Researcher: The target is single-stranded DNA-binding protein from Salmonella enterica: MKRMAAQITAYGLLVEEPQTKTARNGAKMAVSRLAVYLPCDSSRNGQTTLWLSLVAFGEQADTLTGHRKGDVIIVSGGMRSARRRGKNGKVIRGYQVSADIIEPYRATGTQEATAQA

The starting nanobody, numbered sequentially along its chain, is: QLQLQESGPGLVKPSETLSLTCTVSGGSSSDRDYLWGWIRQPPGKGLEWIGHINYRGATIYNPSLENRVTISVDTSKNQFSLKLSSVTAADTAVYYCARADLSDPDNLHRGQGTLVTVSS

Structure prediction before any mutation:
Amino acid sequence: MKRMAAQITAYGLLVEEPQTKTARNGAKMAVSRLAVYLPCDSSRNGQTTLWLSLVAFGEQADTLTGHRKGDVIIVSGGMRSARRRGKNGKVIRGYQVSADIIEPYRATGTQEATAQA
Amino acid sequence: QLQLQESGPGLVKPSETLSLTCTVSGGSSSDRDYLWGWIRQPPGKGLEWIGHINYRGATIYNPSLENRVTISVDTSKNQFSLKLSSVTAADTAVYYCARADLSDPDNLHRGQGTLVTVSS
């Protein structure tokens, strides 16, 4: 039985152009990075940012690469700690989401989104 | 040098729509590396983030407000706007327009702010 300690559904902005990759087993894969804006009334601007690395496989890789930097998307999937080595050799921890669902975000208040469909 | 200037009515009646415009000078609202948005501070309370819009019109809103808020951008006038519908006295606040850098979105450049009072 597979269990994920954390699952997340979040919407945010793509801060990097999605990049196509091939996994070791030959599966289609894509990566990007998501900025999730969280309300935070104790911060100096009323918000803070959660940074998520995105990875997507198969059809979701196609969906992710159909997006561009600056797009707002909704992602759902398992979340895990990810690490990388920083400039000083120190391990830097972040979070990675294996995106099982990727959808465009359409806010009710978006006034011009459908004008040119 | 970037400057952001809020404009709009300072008094709005309950149940009506609050409408503000931000004029951008010293920068371009069509710059794909930035977001343009609004925050507010009710009297005696902390800052509340309202939302941001990018150059293509894609928006991200504070969930507590998203059913009443519309942010739009007019790149031809180098302006972006806020509409907040069905206002009550709880929407009385100083409203600031702001620019967020996609690479450092917590580092906002804010305008001077404009007080909007919701009163009969």

Modeller: All structures and outcomes here are computed predictions, with no experimental test behind them.

Researcher: Binder L35, in CDR1, rests against target L13 and Y37. Would you expect L35N to destabilise the complex?

Modeller: No, predicted stability stays about the same, so the starting design remains our reference. Asparagine hydrogen-bonds to target Y37, which may offset the lost hydrophobic packing.

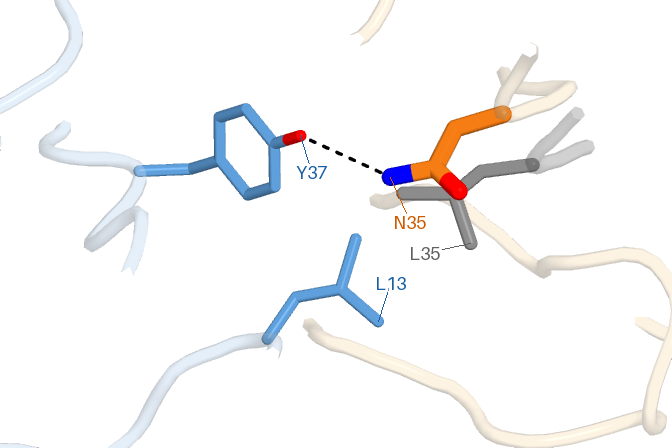
L35N beside target L13 and Y37, with the old side chain gray, the new one orange and target residues blue. In every panel, a dashed line is a polar contact in that particular model; the text counts only contacts that most of the models share.

Researcher: In CDR2, binder T59 grazes target V72, Y105 and A107, while I60 packs against target Y11, G12, L13 and Y37. True or false: the T59H, I60D mutant would outperform the reference.

Modeller: False, it is predicted to do far worse, and no reliable bound arrangement emerges. Burying aspartate's charge against a largely nonpolar surface is a plausible cause, though the two mutations are not separated.

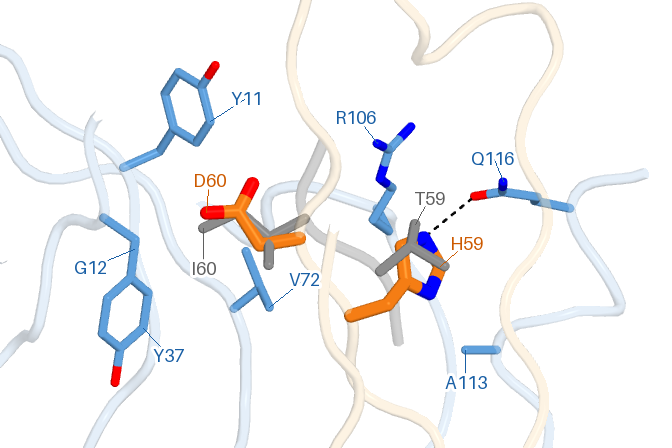
T59H and I60D with target Y11, G12, Y37 and V72.

Researcher: In CDR3, binder D106 hydrogen-bonds to target N45, Q47 and T49 and touches T48, while binder N107 brushes target R44. Quick sanity check on D106L with N107Y: gain, loss, or wash?

Modeller: A predicted loss. The mutant's placement is too uncertain to assign contacts. Leucine cannot make side-chain hydrogen bonds and may suit this polar patch poorly, but the tyrosine could also contribute.

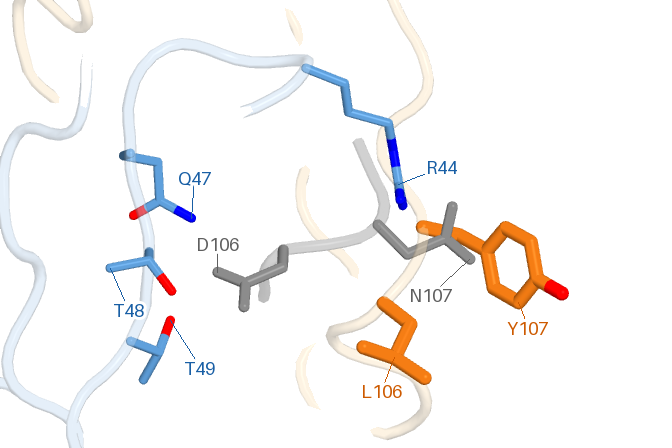
D106L and N107Y, laid onto the earlier design's pose, with target R44, Q47, T48 and T49.

Researcher: Binder Y61, in CDR2, touches target A107 and hydrogen-bonds through its backbone to target Y11. Does Y61L do anything to binding at all?

Modeller: Not really, it is predicted to be neutral. Leucine keeps no consistent contact with the target, suggesting that the tyrosine's contacts contribute little.

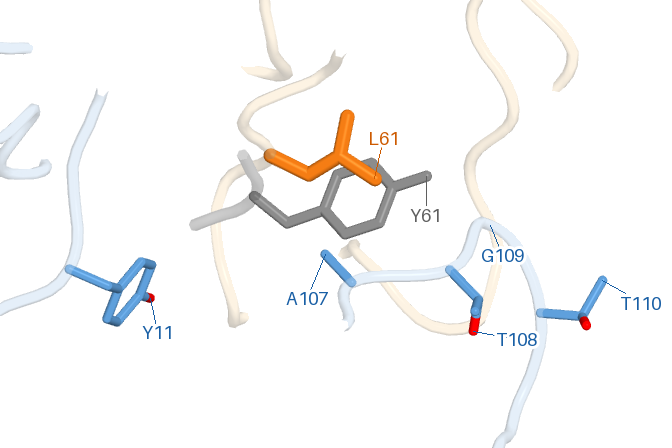
Y61L with target Y11 and A107 through T110.

Researcher: Binder R56, in CDR2, forms a salt bridge with target D71. If R56H were the only difference from the reference, would binding remain the same?

Modeller: No, it is expected to decrease. Where this mutant sits is unclear, so I can only infer that the shorter, mostly uncharged ring is a poorer partner for target D71.

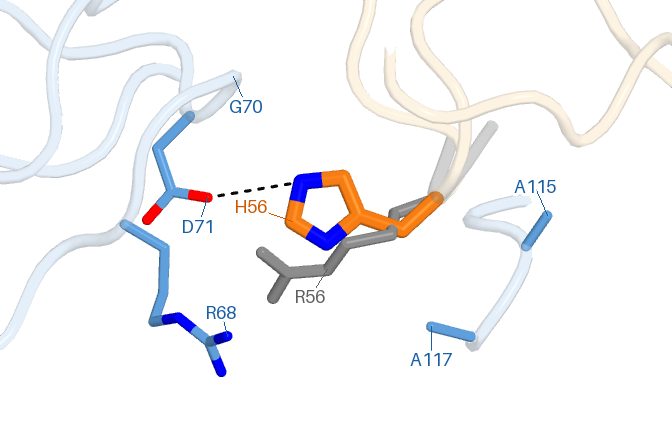
R56H with target R68, G70 and D71.

Researcher: Binder N54, also in CDR2, hydrogen-bonds to the backbone of target G70. After N54S, does the nanobody bind more or less avidly?

Modeller: More avidly, the prediction says, and this mutant becomes the reference. Serine keeps the bond and also packs against G70. Its smaller size may let the loop settle closer: binder Y55 gains a hydrogen bond to the target K69 backbone, and binder A58 meets target D71, although binder Y61 loses its bond to target Y11.

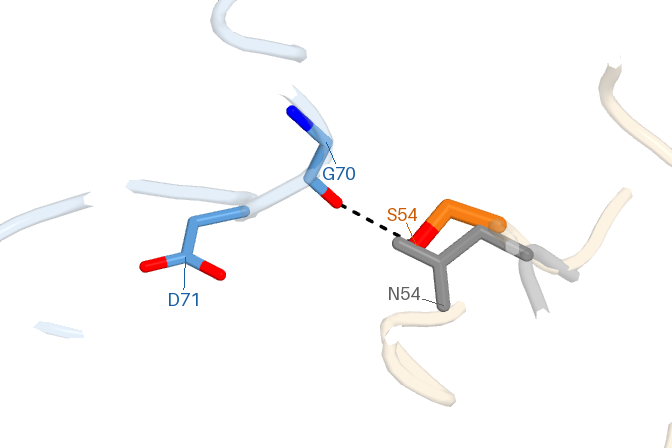
N54S with target G70 and D71.

Researcher: Binder R56 now lies along target R68, G70 and D71, keeping its salt bridge, while binder P105 in CDR3 sits against target Y37 and W51. Would you expect R56N with P105Y to destabilise the complex?

Modeller: No, modelled stability is about level, and the reference stays. Asparagine hydrogen-bonds to target D71, and tyrosine contacts target Y37 and Q47. Relieving repulsion from target R68 might balance the lost salt bridge, or one mutation might mask the other.

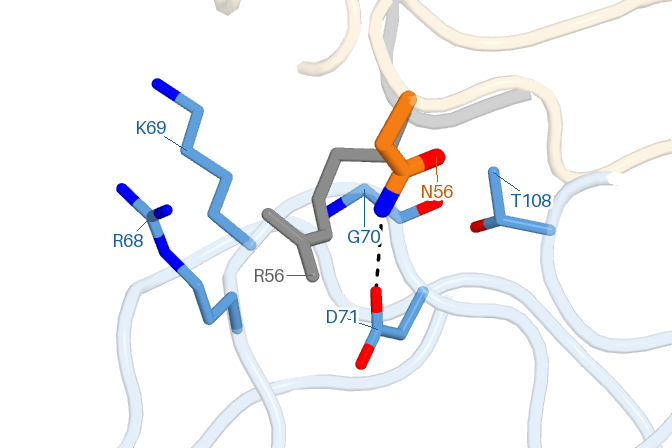
R56N with target R68, K69, G70 and D71.

Researcher: Binder Y55 has that bond to the target K69 backbone, whereas binder D101, in CDR3, has no lasting target contact. True or false: the Y55H, D101A mutant would outperform the reference.

Modeller: True, it is predicted to bind better, and both mutations carry forward. Histidine only skims target K69 and G70, and alanine has no regular partner, so the contacts do not explain the gain. Neither mutation can take the credit alone.

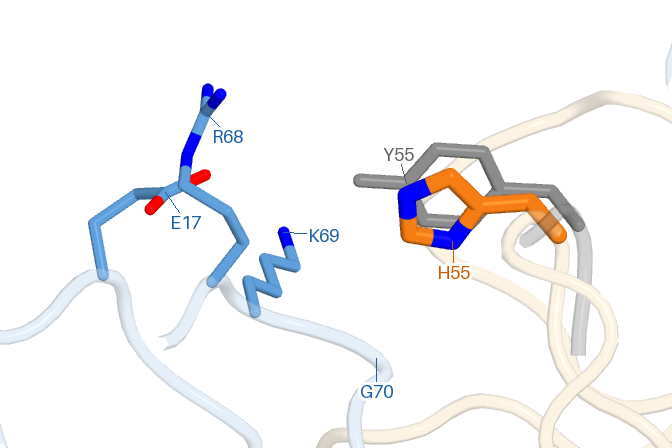
Y55H with target E17, R68, K69 and G70.

Researcher: In CDR3, binder P105 now packs against target Y37, T49 and W51, and binder L108 against target N45. P105L with L108Y: gain, loss, or wash?

Modeller: A computed loss. The new leucine keeps target Y37 and W51 but misses T49, and the tyrosine only grazes target Y37, N45 and Q47. Binder P63 also leaves target P39, and binder L102 leaves target V15, so the substitutions may disturb the wider fit.

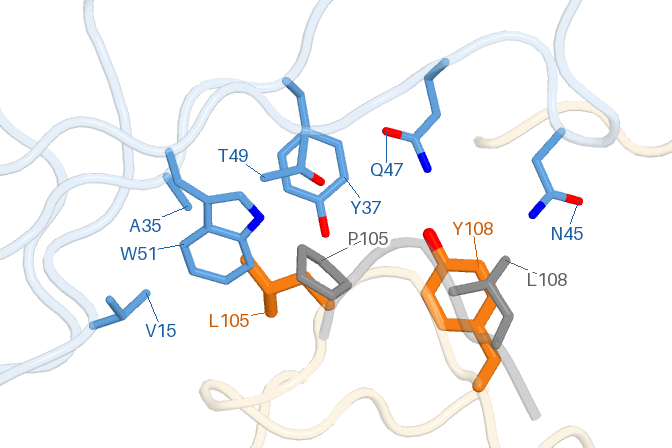
P105L and L108Y with target Y37, N45, Q47, T49 and W51.

Researcher: Does P105L alone, replacing the same proline against target Y37, T49 and W51, do anything to binding?

Modeller: Yes, it weakens predicted binding. Again the target T49 contact goes, as does that between binder L102 and target V15. Leucine's branched shape may fit poorly here. Size alone seems insufficient, since tyrosine is tolerated alongside R56N.

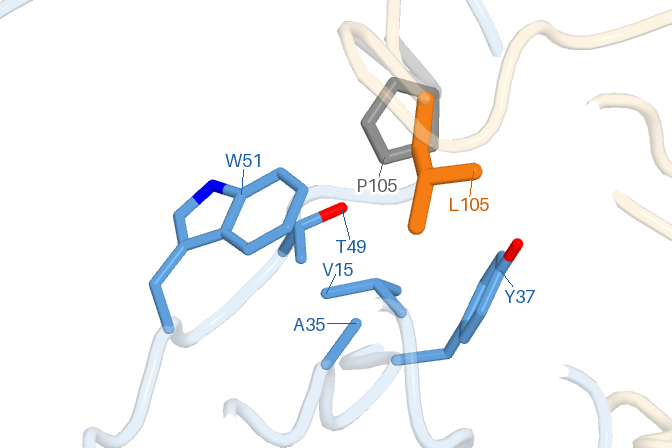
P105L with target V15, Y37, T49 and W51.

Researcher: Binder R56 still touches target R68 and G70 and pairs with D71. If R56H were the only difference from the present reference, would binding remain the same?

Modeller: No, it is predicted to fall sharply. Histidine touches target R68 and hydrogen-bonds to D71, but loses G70 and the salt bridge. Binder A58 and L102 also lose target D71 and V15, respectively. Since asparagine is tolerated alongside P105Y, the ring's fit may matter as well as the missing charge.

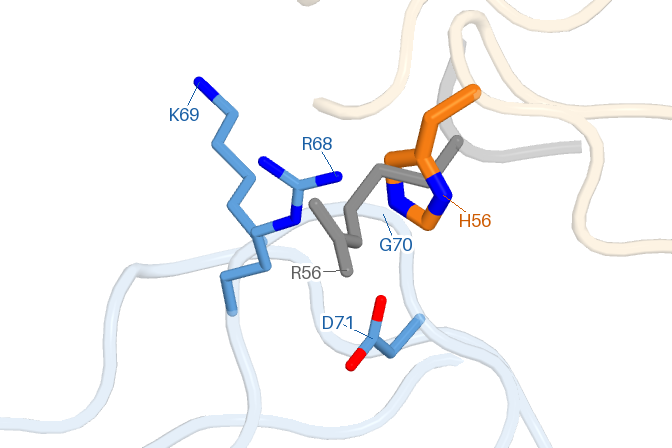
R56H with target R68, K69, G70 and D71.

Researcher: Binder I60 covers target Y11, G12, L13, Y37 and V72. After I60L, is binding more or less avid?

Modeller: Apparently neither, as modelled binding looks unchanged. Leucine retains all those contacts except L13, suggesting that a similarly sized hydrophobic residue serves these strands equally well. The reference keeps isoleucine.

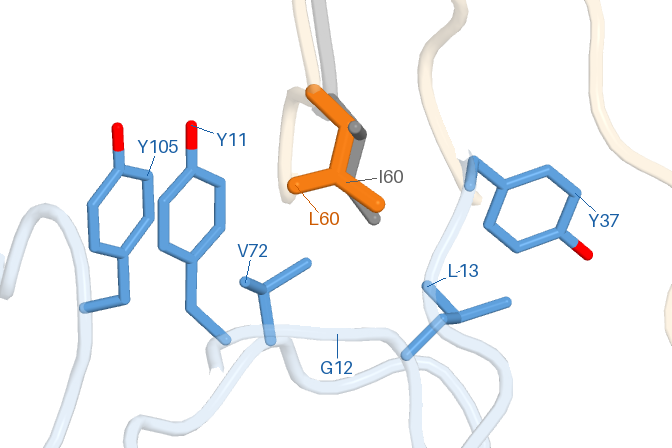
I60L with target Y11, G12, L13, Y37 and V72.

Researcher: In this reference, binder D106 makes just a backbone hydrogen bond to target N45. Would you expect D106F to destabilise the complex?

Modeller: Yes, the predicted destabilisation is large. The backbone bond moves to target R44, and the ring lies against target T48. A bulky hydrophobic group probably suits these polar surroundings less well than a small, charged one.

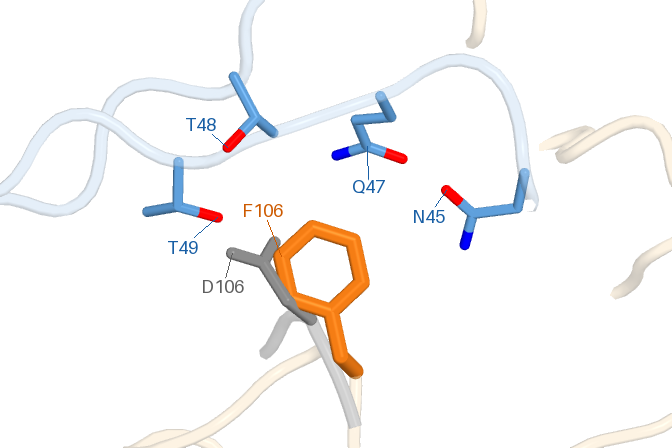
D106F with target N45, Q47, T48 and T49.

Researcher: Binder L102, in CDR3, contacts target V15 and K69, and binder D106 has its bond to target N45. True or false: the L102F, D106Q mutant would outperform the reference.

Modeller: False, it is expected to underperform. Phenylalanine adds target G70 to leucine's partners. Glutamine bonds through its backbone to target R44 and N45, and through its side chain to Q47 and T49. These extra contacts do not explain the loss, which could come from either mutation.

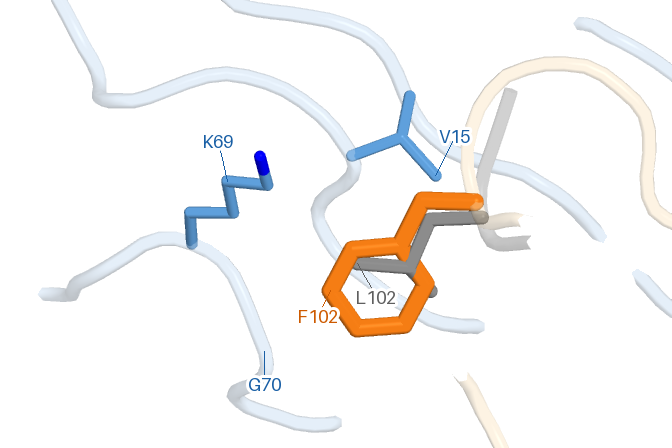
L102F with target V15, K69 and G70.

Researcher: Binder T59 currently hydrogen-bonds to target T110. Quick check on T59Y: gain, loss, or wash?

Modeller: A loss in predicted binding. Tyrosine leans on target A107 and T110 without the hydrogen bond. That bond is absent from the starting design too, so difficulty accommodating a large ring may be the better explanation.

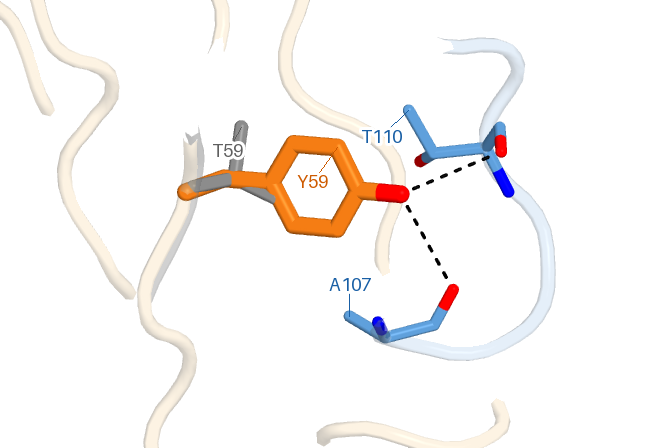
T59Y with target A107 and T110.

Researcher: Back at binder P105, against target Y37, T49 and W51, does P105Q do anything to binding?

Modeller: Not really, the prediction is neutral, and proline stays. Glutamine packs against target Y37 and W51 and hydrogen-bonds to Y37. That bond, which leucine's side chain cannot make, may compensate for losing T49.

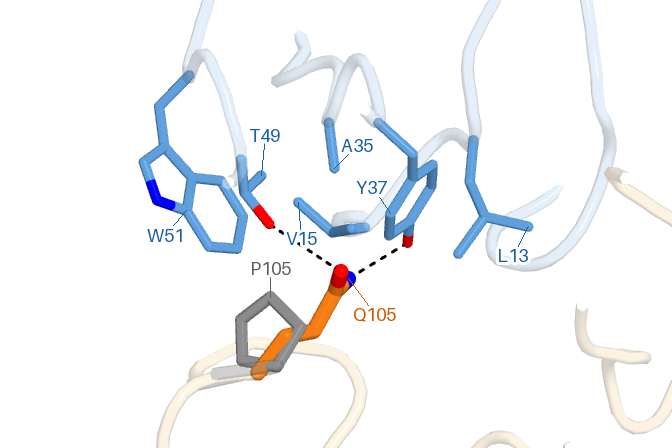
P105Q with target Y37, T49 and W51.

Researcher: Binder L102 rests on target V15 and K69. If L102M were the only change, would binding remain the same?

Modeller: No, it is predicted to increase, making this mutant the reference. Methionine keeps both contacts and reaches target L13 as well. Its longer, flexible side chain probably follows this hydrophobic patch more closely.

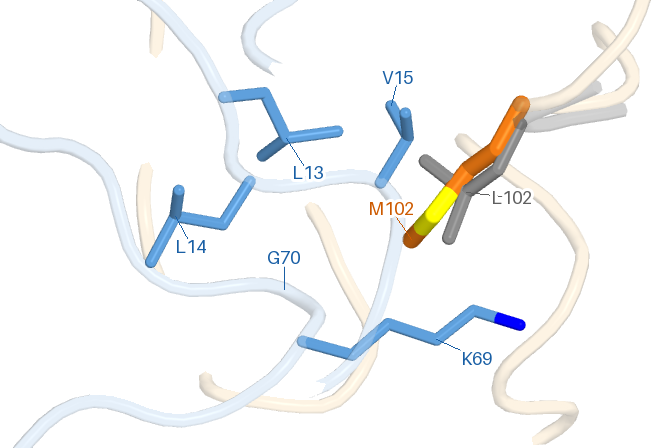
L102M with target L13, V15 and K69.

Researcher: Here binder T59 makes only glancing contact with target V72, Y105 and A107. After T59A, does the nanobody bind more or less avidly?

Modeller: Apparently neither, since computed binding is about the same, and threonine stays. Alanine brushes the same residues, suggesting that this position needs little from its side chain.

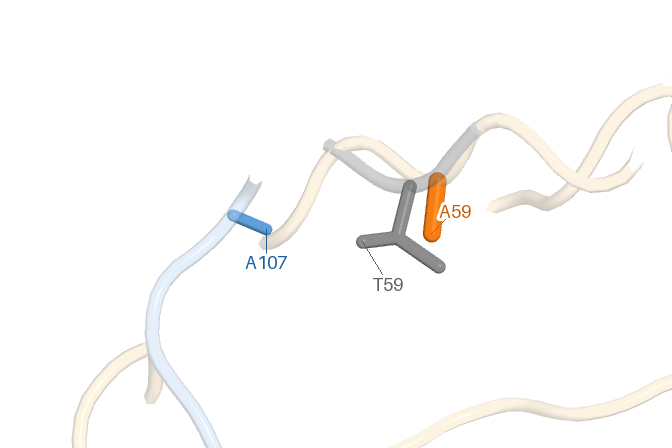
T59A with target A107.

Researcher: Which design ranks highest overall?

Modeller: The one carrying N54S, Y55H, D101A and L102M: QLQLQESGPGLVKPSETLSLTCTVSGGSSSDRDYLWGWIRQPPGKGLEWIGHISHRGATIYNPSLENRVTISVDTSKNQFSLKLSSVTAADTAVYYCARAAMSDPDNLHRGQGTLVTVSS

It is predicted to bind far better than the start, with a confidently modelled interface.

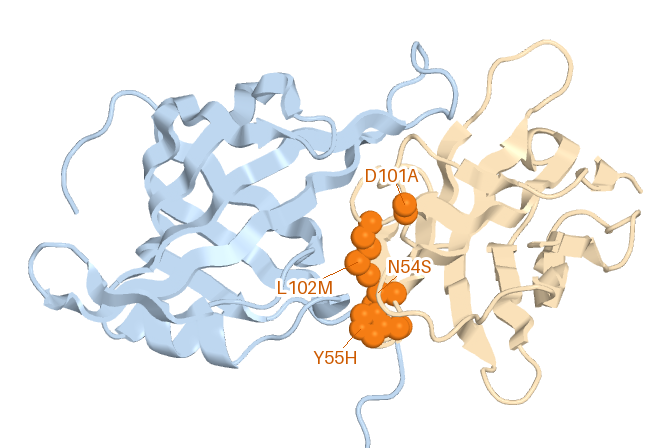
The whole final complex, with the target pale blue, the binder pale orange and side chains that differ from the start as orange spheres.

Researcher: What does this target want from a binder?

Modeller: The predictions favor hydrophobic cover around target L13, V15, Y37, W51 and V72. On the binder, that means isoleucine or leucine at 60, methionine at 102, and proline at 105, where glutamine also serves. Binder L35, W49 and H52 surround target Y37 too, with asparagine tolerated at 35 and the other two untested.

Along target K69, G70 and D71, they favor polar partners that fit closely: a small serine at binder 54 to bond with the backbone, and arginine at 56 to pair with the aspartate. Binder H55, which bonds to the target K69 backbone in the final model, is supported only together with A101. Beside the target's polar stretch from R44 to T49, they favor keeping aspartate at binder 106.

They disfavor histidine at binder 56, tyrosine at 59, leucine at 105 and phenylalanine at 106. A charge at 60 also looks risky, though that evidence comes from a double mutant. Matching each patch in shape and polarity appears to matter more than simply adding contacts.